# Designing a nanobody against SPTBN5

The target is human spectrin beta chain, non-erythrocytic 5 (SPTBN5).

Target sequence: TPTMEGSLEFKQHLLPGGRQPSSSSWDSCRGNLQGSSLSLFLDERMAAEKVASIALLDLTGARCERLRGRHGRKHTFSLRLTSGAEILFAAPSEEQAESWWRALGSTAA

Starting nanobody, numbered sequentially along the chain: DVQLVESGGGLVQPGGSLRLSCAASGRTFSSYGMGWFRQAPGKEREFIGGISWRGGSTYYAVSEKGRFTISRDNSKNTLYLQMNSLRPEDTAVYYCAAKSGFTWELPTEYDYWGQGTLVTVSS

The predicted pose of the binder on its target:
């Protein structure tokens, strides 16, 4: 059973090593947090079937930070991986952003 | 699994343009981030750039900024590379590749590769 799941938007802010992408815009996914792993799926059907995840992120050593509506979205948080990559996430509501932030914070250590 | 086939390579004069295509078949194309690489004779495979799953983000190598444009059309399961202002040093076999995750520049992050298409830039 996943620790947390739900719809998210995401945007890669930094590449591994801390370099910025050439262009970046928000995209949609369904997130599934299980253990120390966050899986991102194209949509709800793919997430339910656990087929063809668009990304599988190991959260060991990652840092999660609540943001205050920067980058064109309101209910945001960031995930900085040990590689130096940074992914921004936006939840559909402030309550869900808080839930994600708490779940990710308790997993990242 | 996804199968990838590049096309559009050939002989072109310096200063010319060429558009490469990468046709995908098999499992859902939109579930993959895509990249273009090239390999000149005697050199290591070089990252050109990548494009996100729905095409909203691009990740060009610093050295290739400005002359090459990556795009994708998920309704046609096709990835494109538009190459302009070609130079003899652009001569290489060009490969498309598919991946998951957020690491774009490393060939080891790409699980599926095409066979390559040869581009020769010469007078």
């Amino acid at each position: 059973t996943p620790t947390m799941e739900g719809s998210l938007e995401f945007k890669q802010h930094l590449l591994p090593g801390g370099r910025q992408p050439s262009s970046s815009s928000w995209d949609s996914c369904r997130g599934n947090l299980q253990g120390s792993s966050l899986s991102l799926f194209l949509d709800e059907r793919m997430a339910a079937e656990k087929v063809a995840s668009i990304a599988l992120l190991d959260l060991t050593g990652a840092r999660c930070e609540r943001l205050r509506g920067r980058h064109g979205r309101k209910h945001t948080f960031s995930l900085r991986l040990t590689s130096g990559a940074e992914i921004l996430f936006a939840a559909p509501s402030e309550e869900q952003a808080e839930s994600w932030w708490r779940a990710l914070g308790s997993t990242a250590a | 699994d996804v199968q990838l086939v590049e096309s559009g390579g050939g002989l072109v004069q310096p200063g010319g343009s060429l558009r490469l295509s990468c046709a995908a078949s098999g499992r859902t194309f939109s579930s993959y981030g895509m990249g273009w690489f090239r390999q000149a004779p005697g050199k290591e495979r070089e990252f050109i750039g990548g494009i996100s799953w729905r095409g909203g983000s691009t990740y060009y190598a610093v050295s290739e900024k400005g002359r090459f444009t990556i795009s994708r059309d998920n309704s046609k399961n096709t990835l494109y590379l538009q190459m302009n202002s070609l130079r003899p040093e652009d001569t290489a076999v060009y490969y498309c590749a598919a991946k998951s995750g957020f690491t774009w520049e490393l060939p080891t992050e790409y699980d599926y590769w095409g066979q390559g298409t040869l581009v020769t830039v010469s007078s």

Every structure here, and every gain, loss or tie, is a computational estimate rather than a measurement.

1. Binder S57, in CDR2, touches target S24 and hydrogen-bonds to the target's S25 backbone, while CDR3's S100 and T103 rest on target I54 and P16. With S57T, S100T and T103S, would you expect stronger or weaker binding? Neither; the prediction is comparable, so the start remains the working design. Binder T57 reaches target P21 and hydrogen-bonds to target S24, T100 stays on target I54, and S103 only grazes target P16. Small gains and losses may cancel.

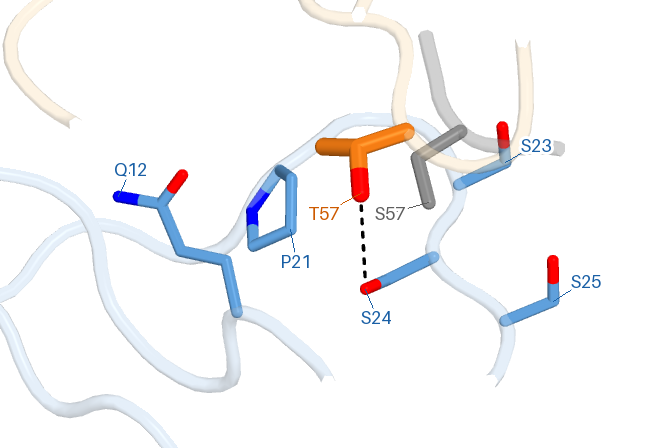
Binder S57T near target P21, S24 and S25, with the old side chain gray, the new one orange and target residues blue. Each close-up shows one of several predicted models, with close polar atoms joined by dashes; only those that persist from model to model count as bonds in the text.

2. Binder T28, in CDR1, brushes target M46, and binder T103 lies against target P16. Is there any predicted penalty from T28I with T103S? Yes, a large one, and both are discarded. The variant cannot be placed reliably on the target, so no contacts explain the loss. T103S was tolerated before, which casts suspicion on T28I or the combination.

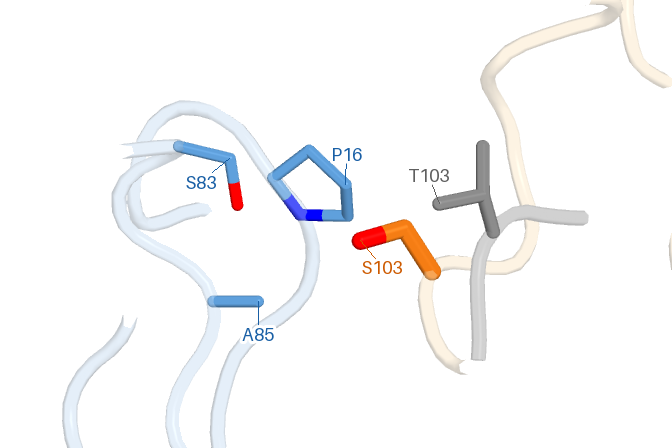
Binder T103S with target P16, S83 and A85.

3. Binder G33 in CDR1 and S52 in CDR2 make no lasting target contact, while binder S100 meets target I54. Is the G33A, S52T, S100T variant an upgrade or a downgrade? Neither; it is computed as a sideways move and is not adopted. Binder A33 and T52 stay out of contact and T100 keeps the same partner, so the added methyl groups seem to fit without contributing.

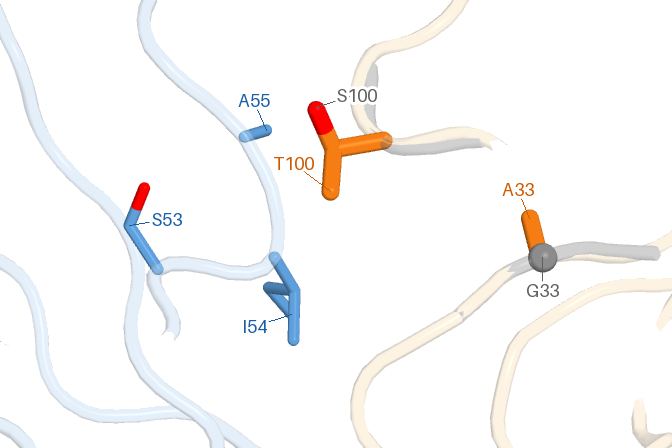
Binder S100T and G33A with target S53, I54 and A55.

4. Binder R54 forms a salt bridge with target D27, binder T58 pairs its backbone with target S22 and S23, and binder G101 does likewise with target I54. Would you keep or drop a variant with R54D, T58N and G101V? Drop it; predicted binding suffers badly. No dependable bound arrangement emerges. Aspartate may repel target D27, and valine may crowd a backbone pairing that suits glycine, but no substitution can be blamed alone.

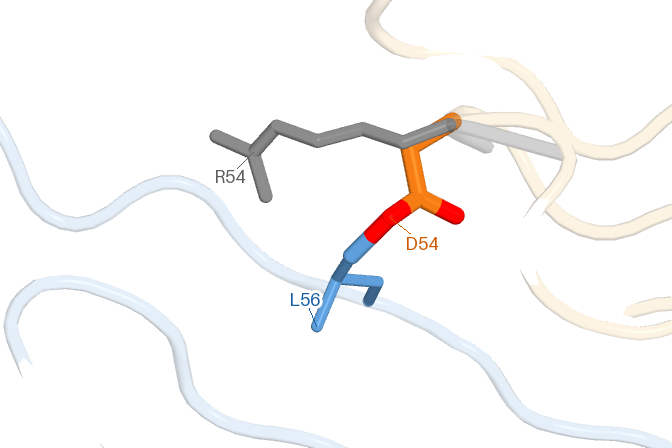
Binder R54D with target L56, the earlier binder superimposed on the variant.

5. In CDR1, R27 skims target V51 and G33 has no steady partner. Do R27F and G33A make a better binder than the working design? No, a slightly poorer one is predicted, and the start stays. Neither new residue holds on to the target, and binder Y60 even gains a backbone hydrogen bond to target R19, so the contacts leave the dip unexplained.

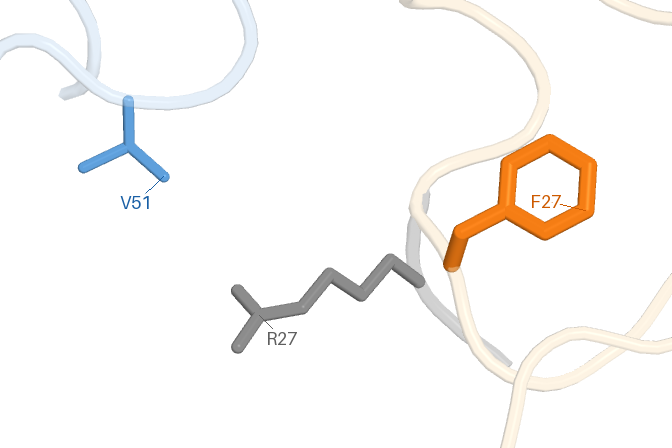
Binder R27F with target V51.

6. Binder T28 and S30 only just reach target M46 and L42, respectively. If T28L and S30R were made, would you call the result stronger or weaker? Slightly stronger, as modelled, and it becomes the working design. Binder L28 settles against target M46 and A52, and binder R30 against target L42. Longer side chains plausibly reach this nonpolar patch better, though their contributions cannot be separated.

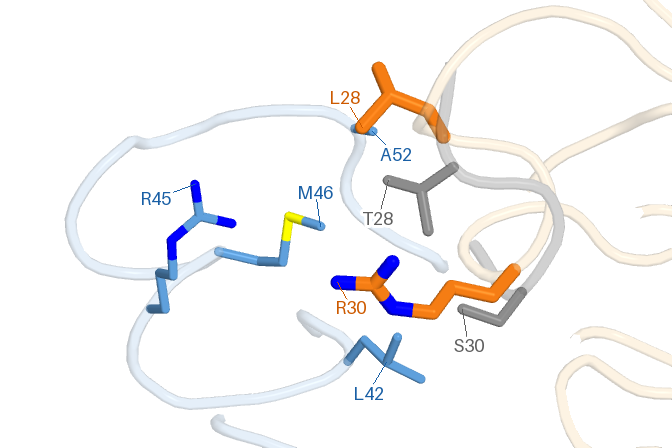
Binder T28L and S30R with target L42, M46 and A52.

7. Now binder R27 grazes target E49, L28 covers target M46 and A52, G33 has no partner, S57 bonds to the target's S25 backbone, and S100 touches target I54. Is there any penalty from combining R27F, L28T, G33A, S57T and S100T? None; a slight bonus is predicted, and all are carried forward. Binder T28 retains target A52, T57 engages target P21 and S24, and T100 stays on target I54, while binder F27 and A33 lack steady contacts. Binder G56 and Y59 add hydrogen bonds to target S25 and R19. These may help, but they also appeared in the first variant without a net gain.

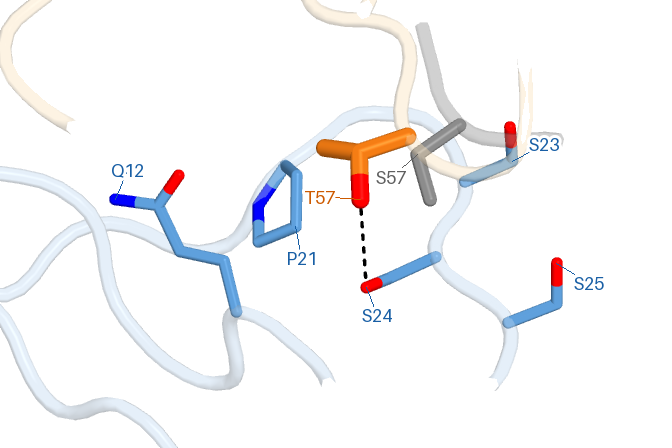
Binder S57T with target P21, S23, S24 and S25.

8. Binder T103 leans on target P16, whereas M34 in CDR1 and E109 in CDR3 have no steady target partner. Is the M34V, T103S, E109D variant an upgrade or a downgrade? An upgrade in predicted binding, and the new working design. The contacts do not say why: binder V34 and D109 remain off the target, and S103 loosens its touch on target P16. An effect on the nanobody's own loop shapes is possible.

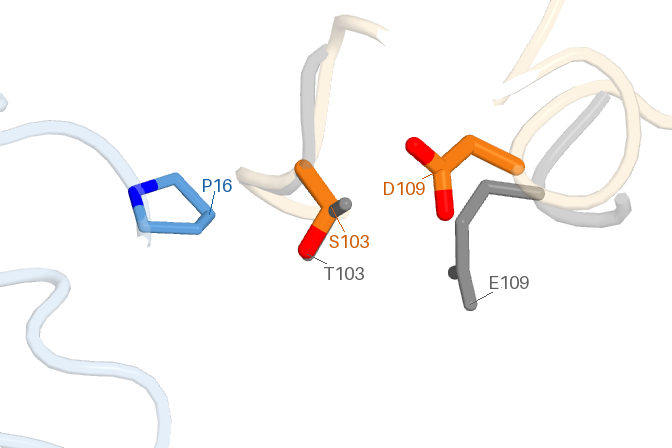
Binder T103S and E109D with target P16.

9. Binder S31 hydrogen-bonds to the backbone of target A52, and binder R54 and E105 form salt bridges with target D27 and R19. Would you keep or drop S31Y, R54Y and E105Y together? Drop them; computed binding suffers. Each tyrosine finds partners: Y31 meets target L42, M46 and E49, Y54 target D27 and L42, and Y105 target L15 and R19. Yet both salt bridges vanish, suggesting that aromatic packing does not repay the lost polar pairings.

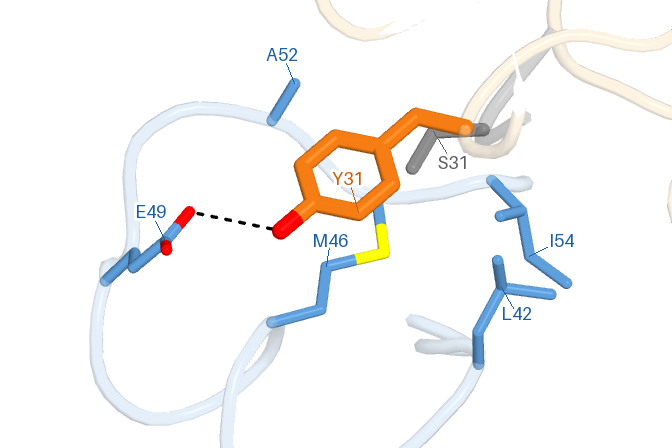
Binder S31Y with target L42, M46, E49 and A52.

10. Binder E64 sits in the framework, without lasting target contact. Does E64V give a better binder than the working design? Yes, by a slight predicted margin, and it is kept. Valine makes no steady contact either, so although the gain belongs to this substitution, the interface does not explain it.

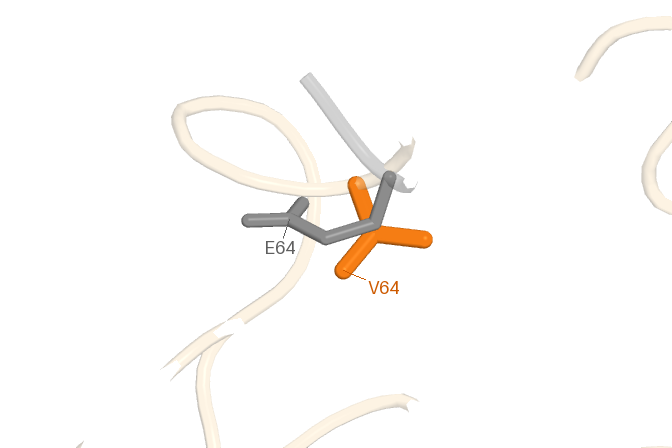
Binder E64V, with no target residue near enough to draw.

11. Binder T28 rests on target A52, and binder D109 is off the interface. With T28L and D109E, would binding be stronger or weaker? Slightly weaker, by prediction, so the working design stands. Binder L28 favors target M46 over A52, and binder S31 loses its hydrogen bond to the target's A52 backbone. That loss may matter, but leucine accompanied a gain earlier, and D109E could be responsible.

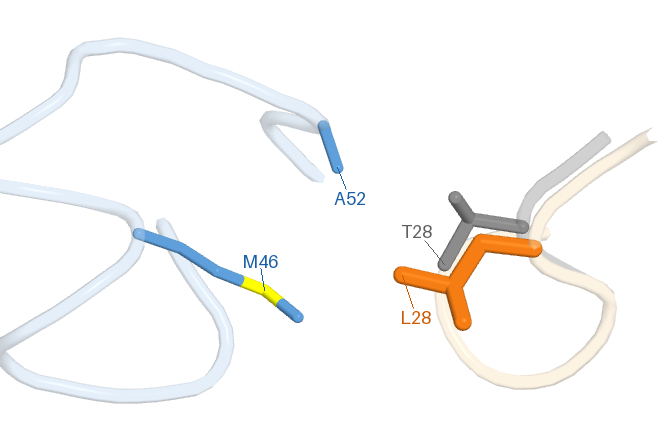
Binder T28L with target M46 and A52.

12. Binder R30 now lies along target L42 and M46 and forms a salt bridge with target D43. Any penalty from R30L? None is predicted, and no bonus either, so arginine stays. Leucine still touches target L42, which binder W53 now also reaches. The salt bridge appears dispensable, perhaps because nonpolar contact does much of the work here.

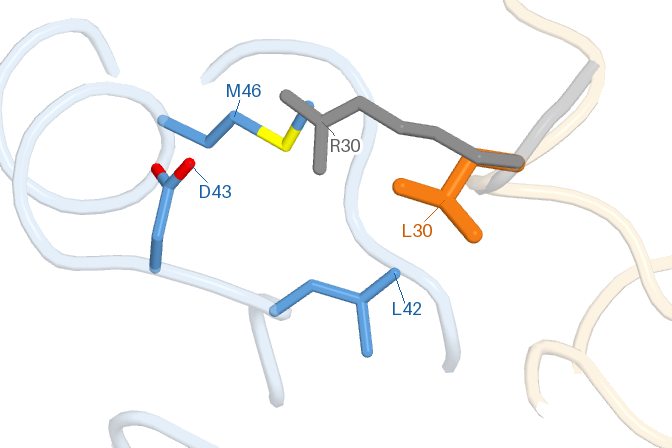
Binder R30L with target L42, D43 and M46.

13. In CDR3, F102 sits among target F10, Q12, L40, A55, L57 and I87. Is F102S an upgrade or a downgrade? A large predicted downgrade, and phenylalanine is retained. Serine loses all those partners and merely brushes target P16, while binder S31 also leaves target A52. The ring probably fills a largely hydrophobic pocket and anchors the nanobody, which a small polar side chain cannot do.

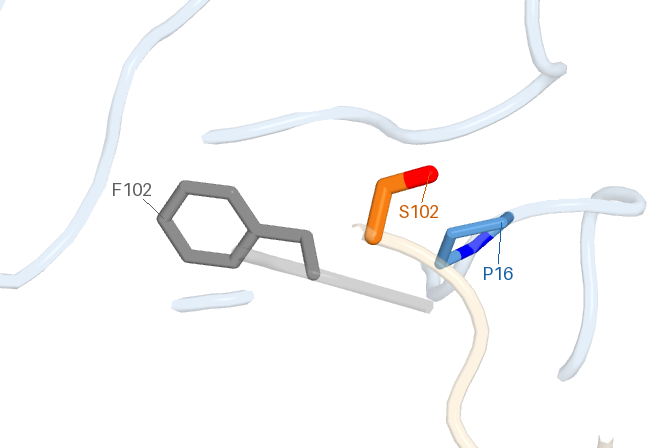
Binder F102S with target P16, the earlier binder superimposed on the variant.

14. Binder T28 touches target A52, while binder S52 and D109 lack steady partners. Would you keep or drop a variant with T28I, S52A and D109E? Drop it; modelled binding slips slightly. Isoleucine only skims target M46 and A52, the other new residues stay out of contact, and binder W104 loses its packing against target L15. Both T28I and D109E have accompanied earlier losses, so either may contribute.

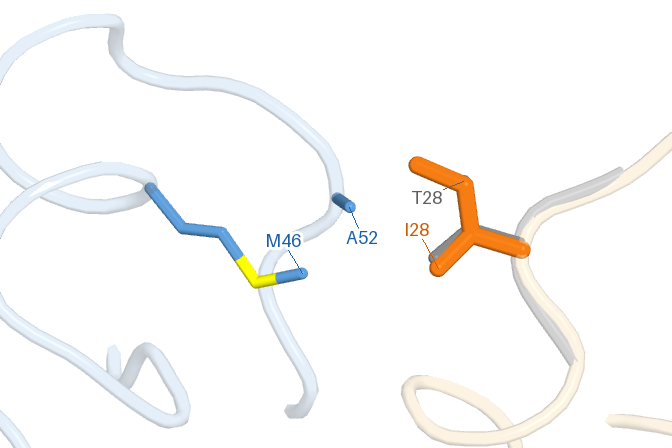
Binder T28I with target M46 and A52.

The best design is variant 10, carrying R27F, S30R, G33A, M34V, S57T, E64V, S100T, T103S and E109D. It is predicted to bind far better than the start, with a confidently modelled interface.

Final sequence: DVQLVESGGGLVQPGGSLRLSCAASGFTFRSYAVGWFRQAPGKEREFIGGISWRGGTTYYAVSVKGRFTISRDNSKNTLYLQMNSLRPEDTAVYYCAAKTGFSWELPTDYDYWGQGTLVTVSS

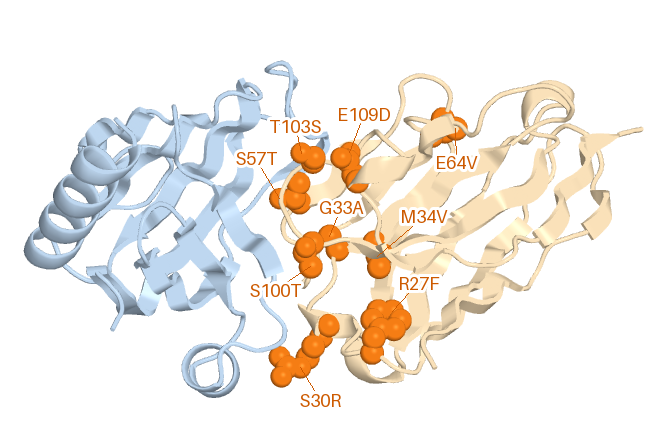
The whole final complex, with the target pale blue, the binder pale orange and side chains that differ from the start as orange spheres.

So what does this target want from a binder? Most clearly, the predictions favor a large hydrophobic side chain at binder position 102, where phenylalanine nests among the target's strands. Around it, the favored designs keep binder W53 on target F10 and I54, binder W104 on target Q12 and L15, and backbone pairing through binder G56, T58 and G101. They also keep complementary charges, binder R54 facing target D27 and binder E105 facing target R19, although these were only changed alongside other residues.

In CDR1, the predictions accept arginine or leucine at position 30 against target L42, and lean toward small polar T28 and S31 beside target A52. They argue against a small polar residue at binder position 102, against trading polar pairings wholesale for tyrosines, and against reversing the charge of binder R54 while altering the residues that pair backbones with the target.